The target is the NodB homology domain-containing protein from Pedobacter.

Target sequence: MLHHVAEQPHPSLQTWCISHGKFLEFLNCIEEQQLQTTTFHEIVSQKFTAKDLKNRIIITFDDCAAELFEFAIPELLKRGMKAVFYMPSNHIDGENTWDIEEFAMSSVKLMNLDQLRHLLALGMEIGSHGENHIRLNKVSEATAYQDIAGSKQNLETLLQSPVYSFAYPYGKIPAKHQKMLVKAGYTFGLSIYTSVETRYTLRRFAINETDDWKIITMKLGKRYRLMRALYDPILLLKNRVVKD

Starting binder sequence: MEDVEVEMDEEKMEIYISSGDKSLTISDPENYHFEMDEDGILYLIDKDGNEVFAMEKDSSGEYKAELLNV

This is the structural model for those sequences.
Amino acid sequence: MLHHVAEQPHPSLQTWCISHGKFLEFLNCIEEQQLQTTTFHEIVSQKFTAKDLKNRIIITFDDCAAELFEFAIPELLKRGMKAVFYMPSNHIDGENTWDIEEFAMSSVKLMNLDQLRHLLALGMEIGSHGENHIRLNKVSEATAYQDIAGSKQNLETLLQSPVYSFAYPYGKIPAKHQKMLVKAGYTFGLSIYTSVETRYTLRRFAINETDDWKIITMKLGKRYRLMRALYDPILLLKNRVVKD
Amino acid sequence: MEDVEVEMDEEKMEIYISSGDKSLTISDPENYHFEMDEDGILYLIDKDGNEVFAMEKDSSGEYKAELLNV
Repeated sequence: MLHHVAEQPHPSLQTWCISHGKFLEFLNCIEEQQLQTTTFHEIVSQKFTAKDLKNRIIITFDDCAAELFEFAIPELLKRGMKAVFYMPSNHIDGENTWDIEEFAMSSVKLMNLDQLRHLLALGMEIGSHGENHIRLNKVSEATAYQDIAGSKQNLETLLQSPVYSFAYPYGKIPAKHQKMLVKAGYTFGLSIYTSVETRYTLRRFAINETDDWKIITMKLGKRYRLMRALYDPILLLKNRVVKD
Repeated sequence: MEDVEVEMDEEKMEIYISSGDKSLTISDPENYHFEMDEDGILYLIDKDGNEVFAMEKDSSGEYKAELLNV
């Protein structure tokens, strides 16, 4: 899970950004571990089994910042790597208005429709990040479903390409999430922290600027997944506060 | 039951759990798993079958937890 890759980010964005050097270190570590990148389209179309997925990784980017075309996307292409980009469907050619208003963050330009189509032409994948990047656990069931289902319909119409996966904004999973995703026609759902991992609540981890090679290697391994399976349920119990 | 604190030390790859005056350090995650009983209480079980941690959702929808003897 990544958001921004920039050498000199605005100070308000630093928490969600890694440097060019750190991004290269992450990609180099993926290659050193002999991992192959994949997408949800490839998993579905090739009918990958758990055995086929053993040495595969999905690189994800949230919010579809247009700046990703400056460094991150070119570096992925140089290595023949694929990634999945999660677009808030009502903010195509727009900005991260939710961060500006809530956190007083610097404005970030998001990809326009031509850039999203270019990603698809390059072999990348587009997933849904909802319509409006809202906390789905903080709204009515009807509002959450509309955001989930409407974003898939909008993206598929605009891109003329299937959308397989949904990433929950802020990692906030609504009640009845599985029923909502199945009804809307998604095959996968991505969180951050998850008490019980399912196809609709796939765990993700971030790479931080402070992560060295050892930490990145550990995060790519099976042991880290086992640690998260114990850590996440306890963390989510502790973090019963709904503001985030 | 008391409030629980949990931290992951990524350098050591250890999980630290504390509640009240008790603590548990997990460095071997493959030797633990969760089980849920019929009352909806979630137990952390060690390799020997001991229940070392328990948590449940109270009537207000909040989770409460307790470290058990290890």

All structures and outcomes described here come from a structural model, so they are plausible predictions that no measurement has confirmed.

## Step 1: F34H

What happens when F34H puts histidine in place of a phenylalanine on the binder's fourth strand?

The replacement is computed to be favorable and enters the baseline. F34 lies against the target's helical residues L230, P233 and I234. Histidine keeps those contacts and adds a hydrogen bond to the backbone of L230, while binder L42 gains contact with target P233 and L237. A smaller ring with polar nitrogens may suit this spot because it can satisfy the backbone while still covering nonpolar neighbors.

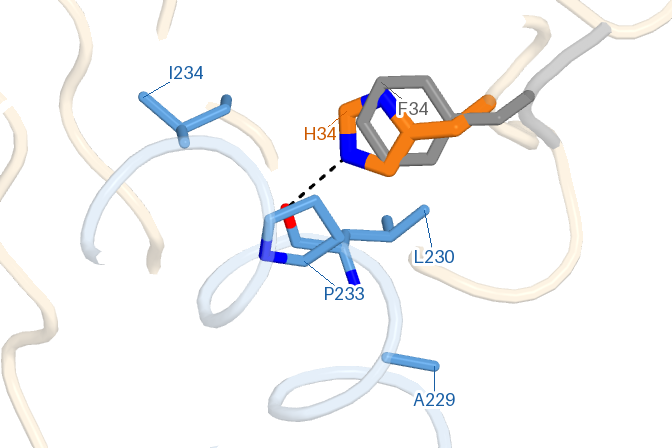
F34H beside target A229, L230, P233 and I234, with the old side chain in gray, the new one in orange and target residues in blue. Throughout, dashed lines are the polar contacts of just the one model drawn; a bond that most other predictions lack is treated as absent in the text.

## Step 2: A54L

How does the binder respond to A54L, a larger nonpolar side chain on strand 6?

It is more likely to bind, by the model, and L54 is carried forward. Neither alanine nor leucine has a steady contact with the target here, so the interface does not explain the gain. Leucine generally suits a strand better than alanine does and may steady the binder's own fold.

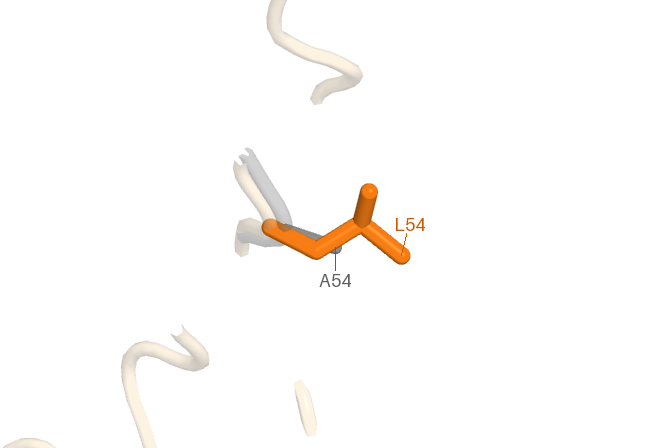
A54L, with no target residue close enough to be drawn.

## Step 3: D28G

What does D28G do by removing an acidic side chain from a binder loop?

It is computed to be strongly unfavorable, so D28 stays. The aspartate only grazes target R223, and glycine is just as marginal near R223 and Y231. Yet the whole binder shifts: its E5 loses a salt bridge to target K238, and its V6 leaves target Y231. Glycine's flexibility may loosen a loop that helps position the rest of the interface.

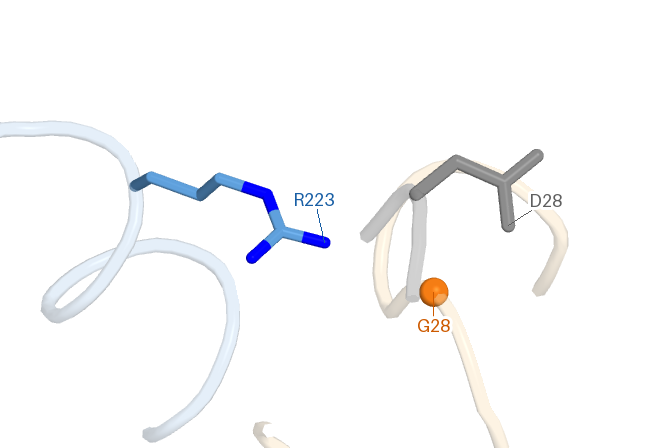
D28G near target R223.

## Step 4: H33L and F53S

What follows from pairing H33L on strand 4 with F53S on strand 6?

By the model, this variant is far less likely to bind, and the baseline stands. Binder position 33 only brushes target L230 with either side chain. F53 rests against target I234, whereas serine has no steady contact, and the hydrogen bond from binder H34 also disappears. Losing nonpolar cover over I234 is a plausible cause, though the two replacements are not tested separately.

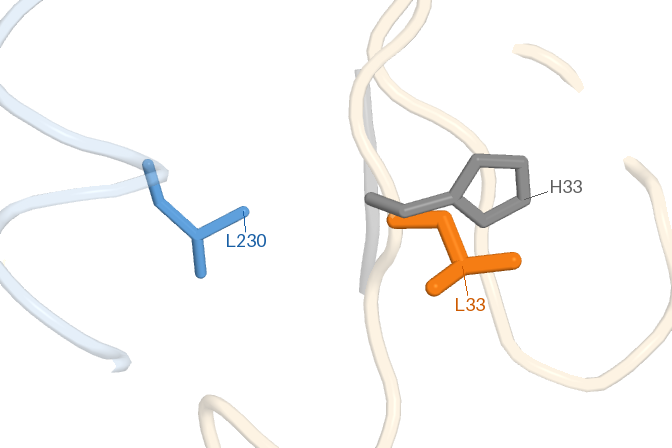
H33L near target L230.

## Step 5: H34Q and Y63L

How do H34Q on strand 4 and Y63L on strand 7 fare together?

The pair is computed to be unfavorable and is not kept. Glutamine still touches target P233 but gives up histidine's contacts with L230 and I234, including the backbone hydrogen bond. At binder position 63, leucine meets target K238 where tyrosine meets L237. Both replacements take a ring away from the nonpolar face of the helix, and either could account for the decline.

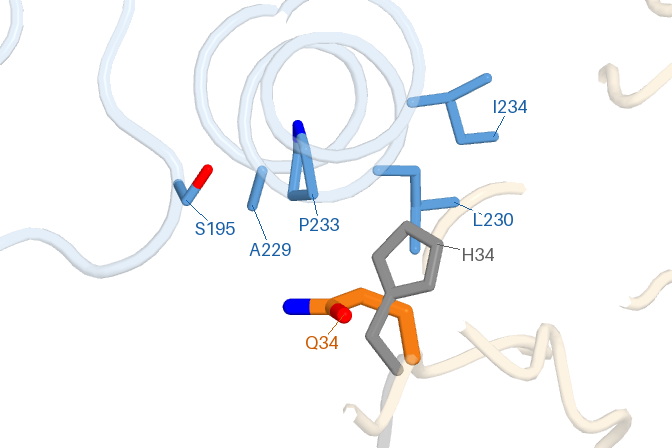
H34Q with target S195, A229, L230, P233 and I234.

## Step 6: L42F

What is the effect of L42F, an aromatic ring on strand 5?

The replacement is computed to be roughly neutral, and the baseline keeps L42. Phenylalanine adds target I234 to leucine's contacts with P233 and L237, and binder D28 and E30 form salt bridges with target R223. Meanwhile, binder H34 loses its hydrogen bond and its contacts with target L230 and I234. The gains and losses appear to cancel.

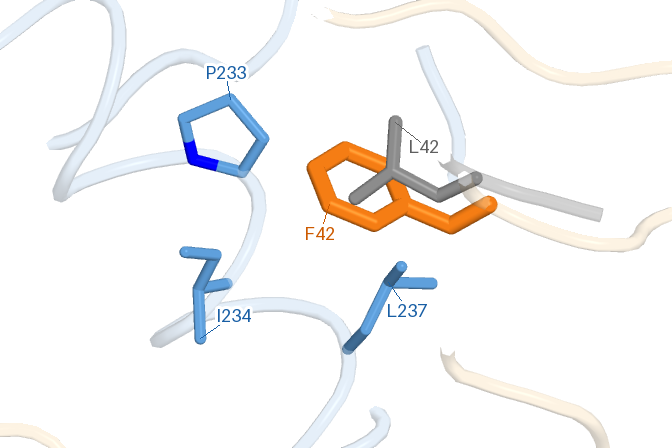
L42F beside target P233, I234 and L237.

## Step 7: H34F

What if H34F restores the starting residue, now with L54 present?

The binder becomes much less likely to bind, by the model, and H34 remains. Phenylalanine touches the same target residues, L230, P233 and I234, but its ring cannot hydrogen bond to the L230 backbone. Binder L42 also loses touch with target P233. This mirrors step 1 and suggests that histidine's polarity or smaller size matters in this setting.

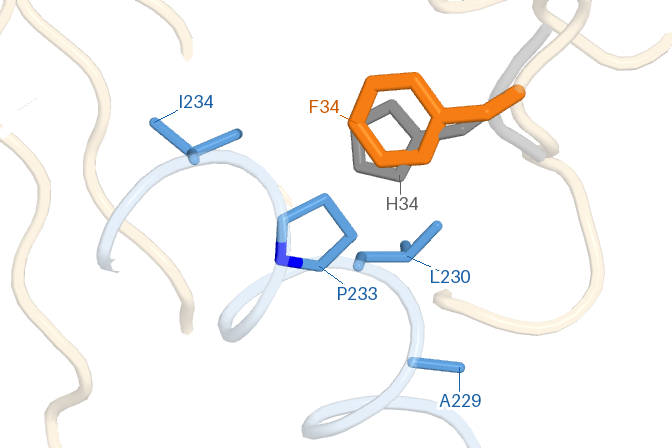
H34F beside target A229, L230, P233 and I234.

## Step 8: V6I and E30A

Where does the design stand after V6I on strand 1 and E30A in a loop?

The combination is computed to be highly unfavorable and is dropped. In the baseline, V6 nestles among target Y231, I234 and L235, while E30 scarcely reaches target L226. The model cannot place the variant reliably, so there are no new contacts to compare. Isoleucine might crowd a snug site, or the lost charge might matter near this basic stretch of the target.

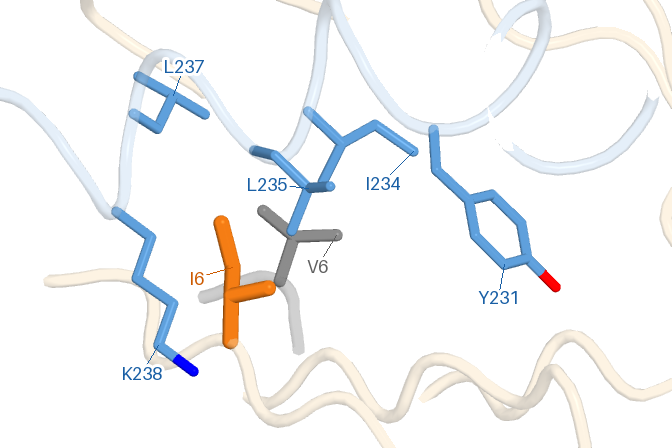
V6I with target Y231, I234, L235, L237 and K238.

## Step 9: V4E and S27W

What comes of two loop replacements, V4E and S27W?

Binding is far less likely, by the model, so neither is adopted. V4 leans on target K238, but glutamate makes no steady contact despite its complementary charge, and the salt bridge from binder E5 to K238 is lost too. Tryptophan preserves the hydrogen bond from position 27 to target R223, which uses the binder's backbone. The visible losses center on K238, although a cost from the bulky tryptophan cannot be excluded.

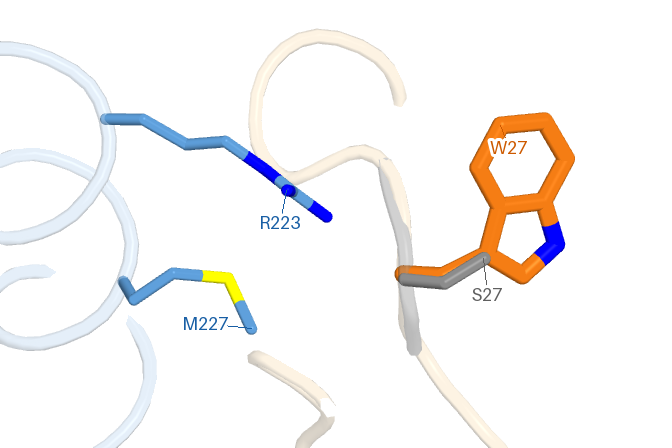
S27W near target R223 and M227.

## Step 10: V4Y and I17E

How does the binder take V4Y in a loop along with I17E on strand 2?

These replacements are computed to be very unfavorable, leaving the baseline unchanged. Beforehand, V4 touches target K238 and I17 touches target I234; afterward, no trustworthy arrangement of the complex emerges. Burying a glutamate against nonpolar I234 would be costly, which makes I17E a reasonable suspect, but the larger residue at position 4 may contribute.

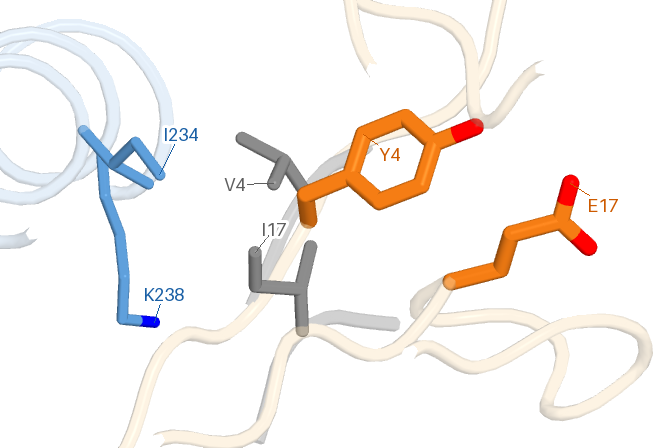
V4Y and I17E with target I234 and K238.

## Step 11: M8L and E10I

What changes with M8L on strand 1 and I10 in the adjoining loop, introduced by E10I?

The design is more likely to bind, by the model, and both replacements join the baseline. Leucine retains methionine's contacts with target Y224, M227, R228 and Y231. E10 has a salt bridge to target K219 but also sits near the like charge of target D211. Isoleucine gives up both interactions and settles against target I215, M218, K219 and Y224. Trading mixed electrostatics for nonpolar contact probably helps, though its share cannot be separated from that of M8L.

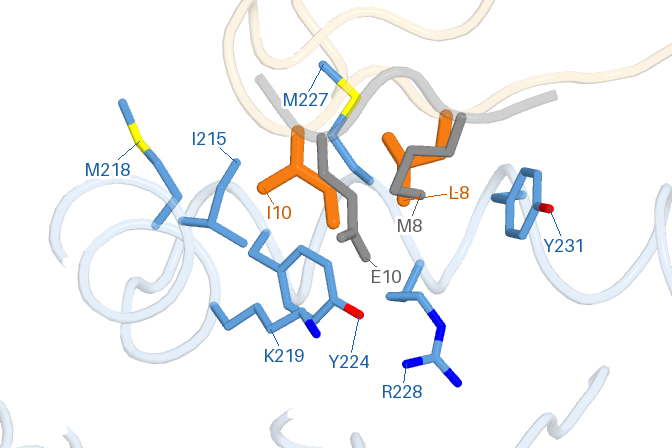
M8L and E10I with target I215, M218, K219, Y224, M227, R228 and Y231.

## Step 12: L42F

How does L42F behave on a baseline that includes L8 and I10?

The model finds the variant about as likely to bind as the baseline, and L42 is retained. Either side chain reaches target P233, I234 and L237. Binder M36 gains contact with L237, but binder I26 and H34 lose target L230, and the histidine's hydrogen bond goes as well. Contact seems to move along the helix without a net benefit.

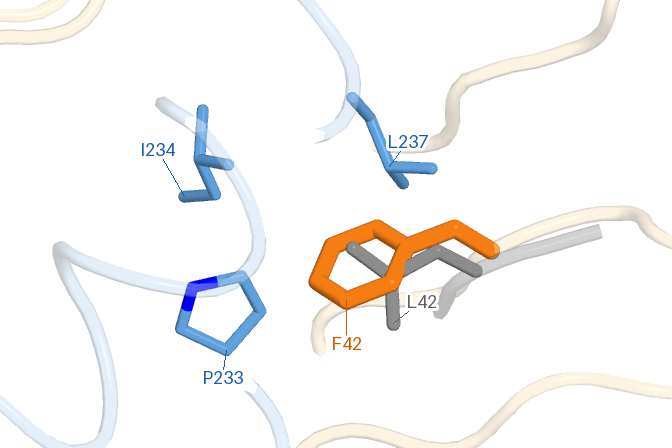
L42F with target P233, I234 and L237.

## Step 13: L42F and F53L

What if L42F comes together with F53L on the next strand?

Together they are computed to be favorable, and both are carried forward. F42 covers target P233, I234 and L237, and L53 maintains the contact with I234 that serine loses in step 4. Binder M36 gains target L237, while binder H34 loses target L230, I234 and its hydrogen bond.

Because L42F alone is neutral, F53L makes the difference in this setting, although the contacts do not show why. A smaller residue at 53 may leave room for the ring at 42. The H34 hydrogen bond is evidently dispensable here.

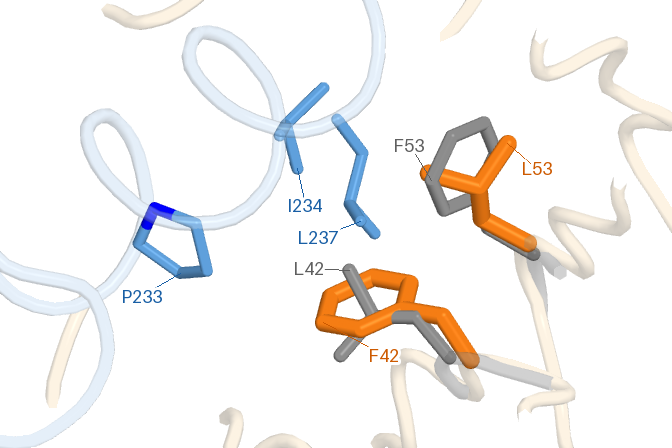
L42F and F53L beside target P233, I234 and L237.

## Step 14: E62A

What does trimming a glutamate from strand 7 with E62A do?

It is computed to make little difference, and E62 stays in the baseline. Both glutamate and alanine only skim target R240. With no steady salt bridge to lose, this position appears to contribute little to the interface.

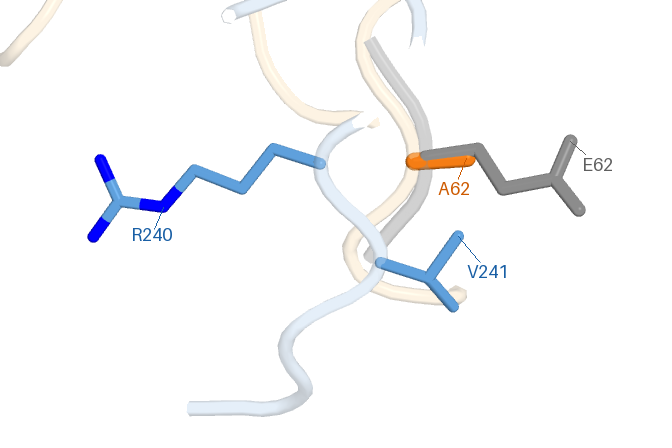
E62A near target R240 and V241.

## Step 15: E11D and M55R

What results from E11D in a loop combined with M55R on strand 6?

The variant is much less likely to bind, by the model, and is set aside. Aspartate trades E11's contact with target I215 and its closeness to acidic D212 for a salt bridge with K214. Arginine still touches target L237 and hydrogen bonds to its backbone, but loses methionine's contact with I234. Binder L53 also leaves I234, and binder M36 leaves L237. The new polar interactions apparently fail to repay the lost nonpolar contact.

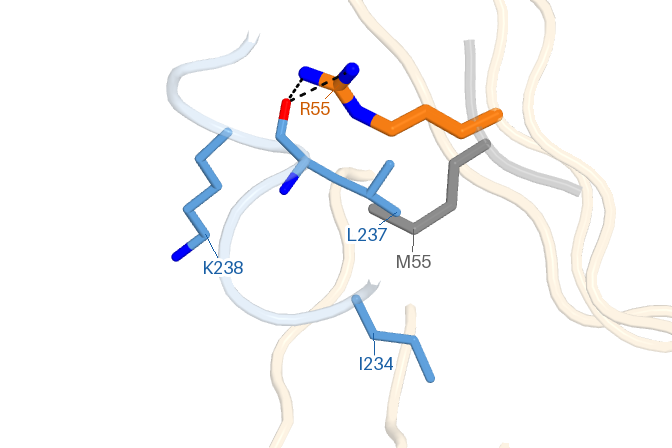
M55R with target I234, L237 and K238.

## Step 16: H34Y and F42Y

How do tyrosines on strands 4 and 5, from H34Y and F42Y, affect the design?

They are computed to be strongly unfavorable, so the baseline holds. H34 now touches only target P233, and Y34 adds contact with L230 and a hydrogen bond to its backbone. Y42, however, loses phenylalanine's hold on target P233, I234 and L237. Its hydroxyl may suit that nonpolar patch poorly, or the two tyrosines may crowd each other. Regaining the L230 hydrogen bond is not enough in itself.

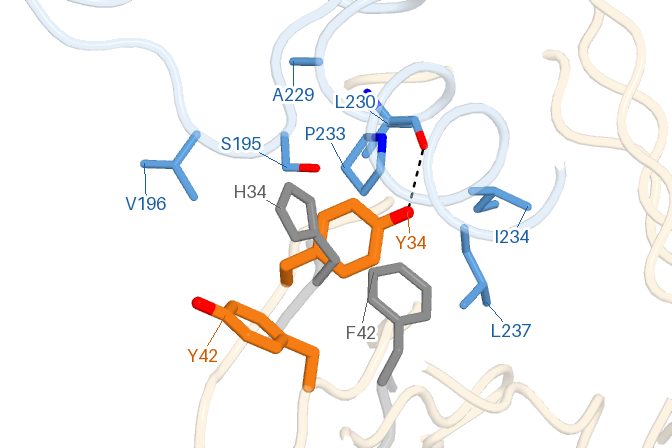
H34Y and F42Y with target S195, V196, A229, L230, P233, I234 and L237.

## Step 17: L8V and H34F

What happens with L8V on strand 1 and H34F on strand 4?

By the model, the binder is less likely to bind, and neither replacement is kept. Leucine spans target Y224, M227, R228 and Y231, whereas the shorter valine reaches only Y231. F34 adds target L230 and I234 to the contact with P233, but the binder shifts, and its V4 and E5 lose target K238. Reduced reach at position 8 may be responsible, though step 7 gives reason to suspect H34F too.

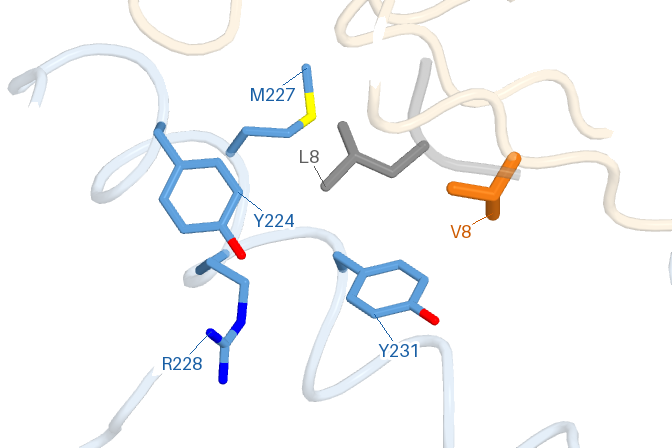
L8V with target Y224, M227, R228 and Y231.

## The resulting design

The best design is the baseline from step 13, carrying M8L, E10I, F34H, L42F, F53L and A54L. By the model, it is far more likely to bind than the starting binder, and its interface is predicted with confidence.

Final binder sequence: MEDVEVELDIEKMEIYISSGDKSLTISDPENYHHEMDEDGIFYLIDKDGNEVLLMEKDSSGEYKAELLNV

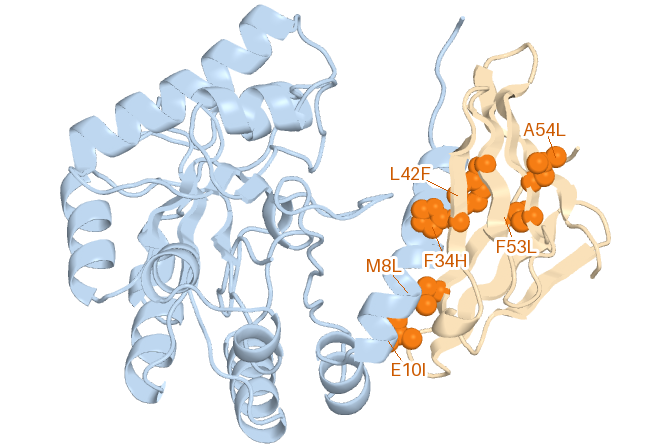
The whole final complex, with the target in pale blue, the binder in pale orange and side chains that differ from the start as orange spheres.

## What this target wants from a binder

The predictions favor a largely nonpolar sheet laid along the target's helical surface from I215 to K238. At one end, binder L8, I10, M13 and I15 cover target I215, M218, Y224, M227 and Y231, with leucine at 8 and isoleucine at 10 favored as a pair. At the other, binder V6, I17, M36, F42, L53, M55 and Y63 supply hydrophobic side chains around target I234 and L237. Phenylalanine at 42 is favored when paired with leucine at 53. Histidine is the preferred residue among those tried at 34, and leucine at 54 helps without a steady target contact.

Polar interactions sit at the edges, where binder E5 pairs with target K238 beside binder V4, and the backbone of binder S27 bonds to target R223.

The predictions argue against glycine at binder position 28 and phenylalanine at 34. With less certainty, since the evidence comes from paired replacements, they also argue against polar or charged side chains at 17, 42, 53 and 55, a shorter residue at 8, and disturbing V4 or V6. An added salt bridge or hydrogen bond is not expected to make up for uncovering the target's nonpolar face.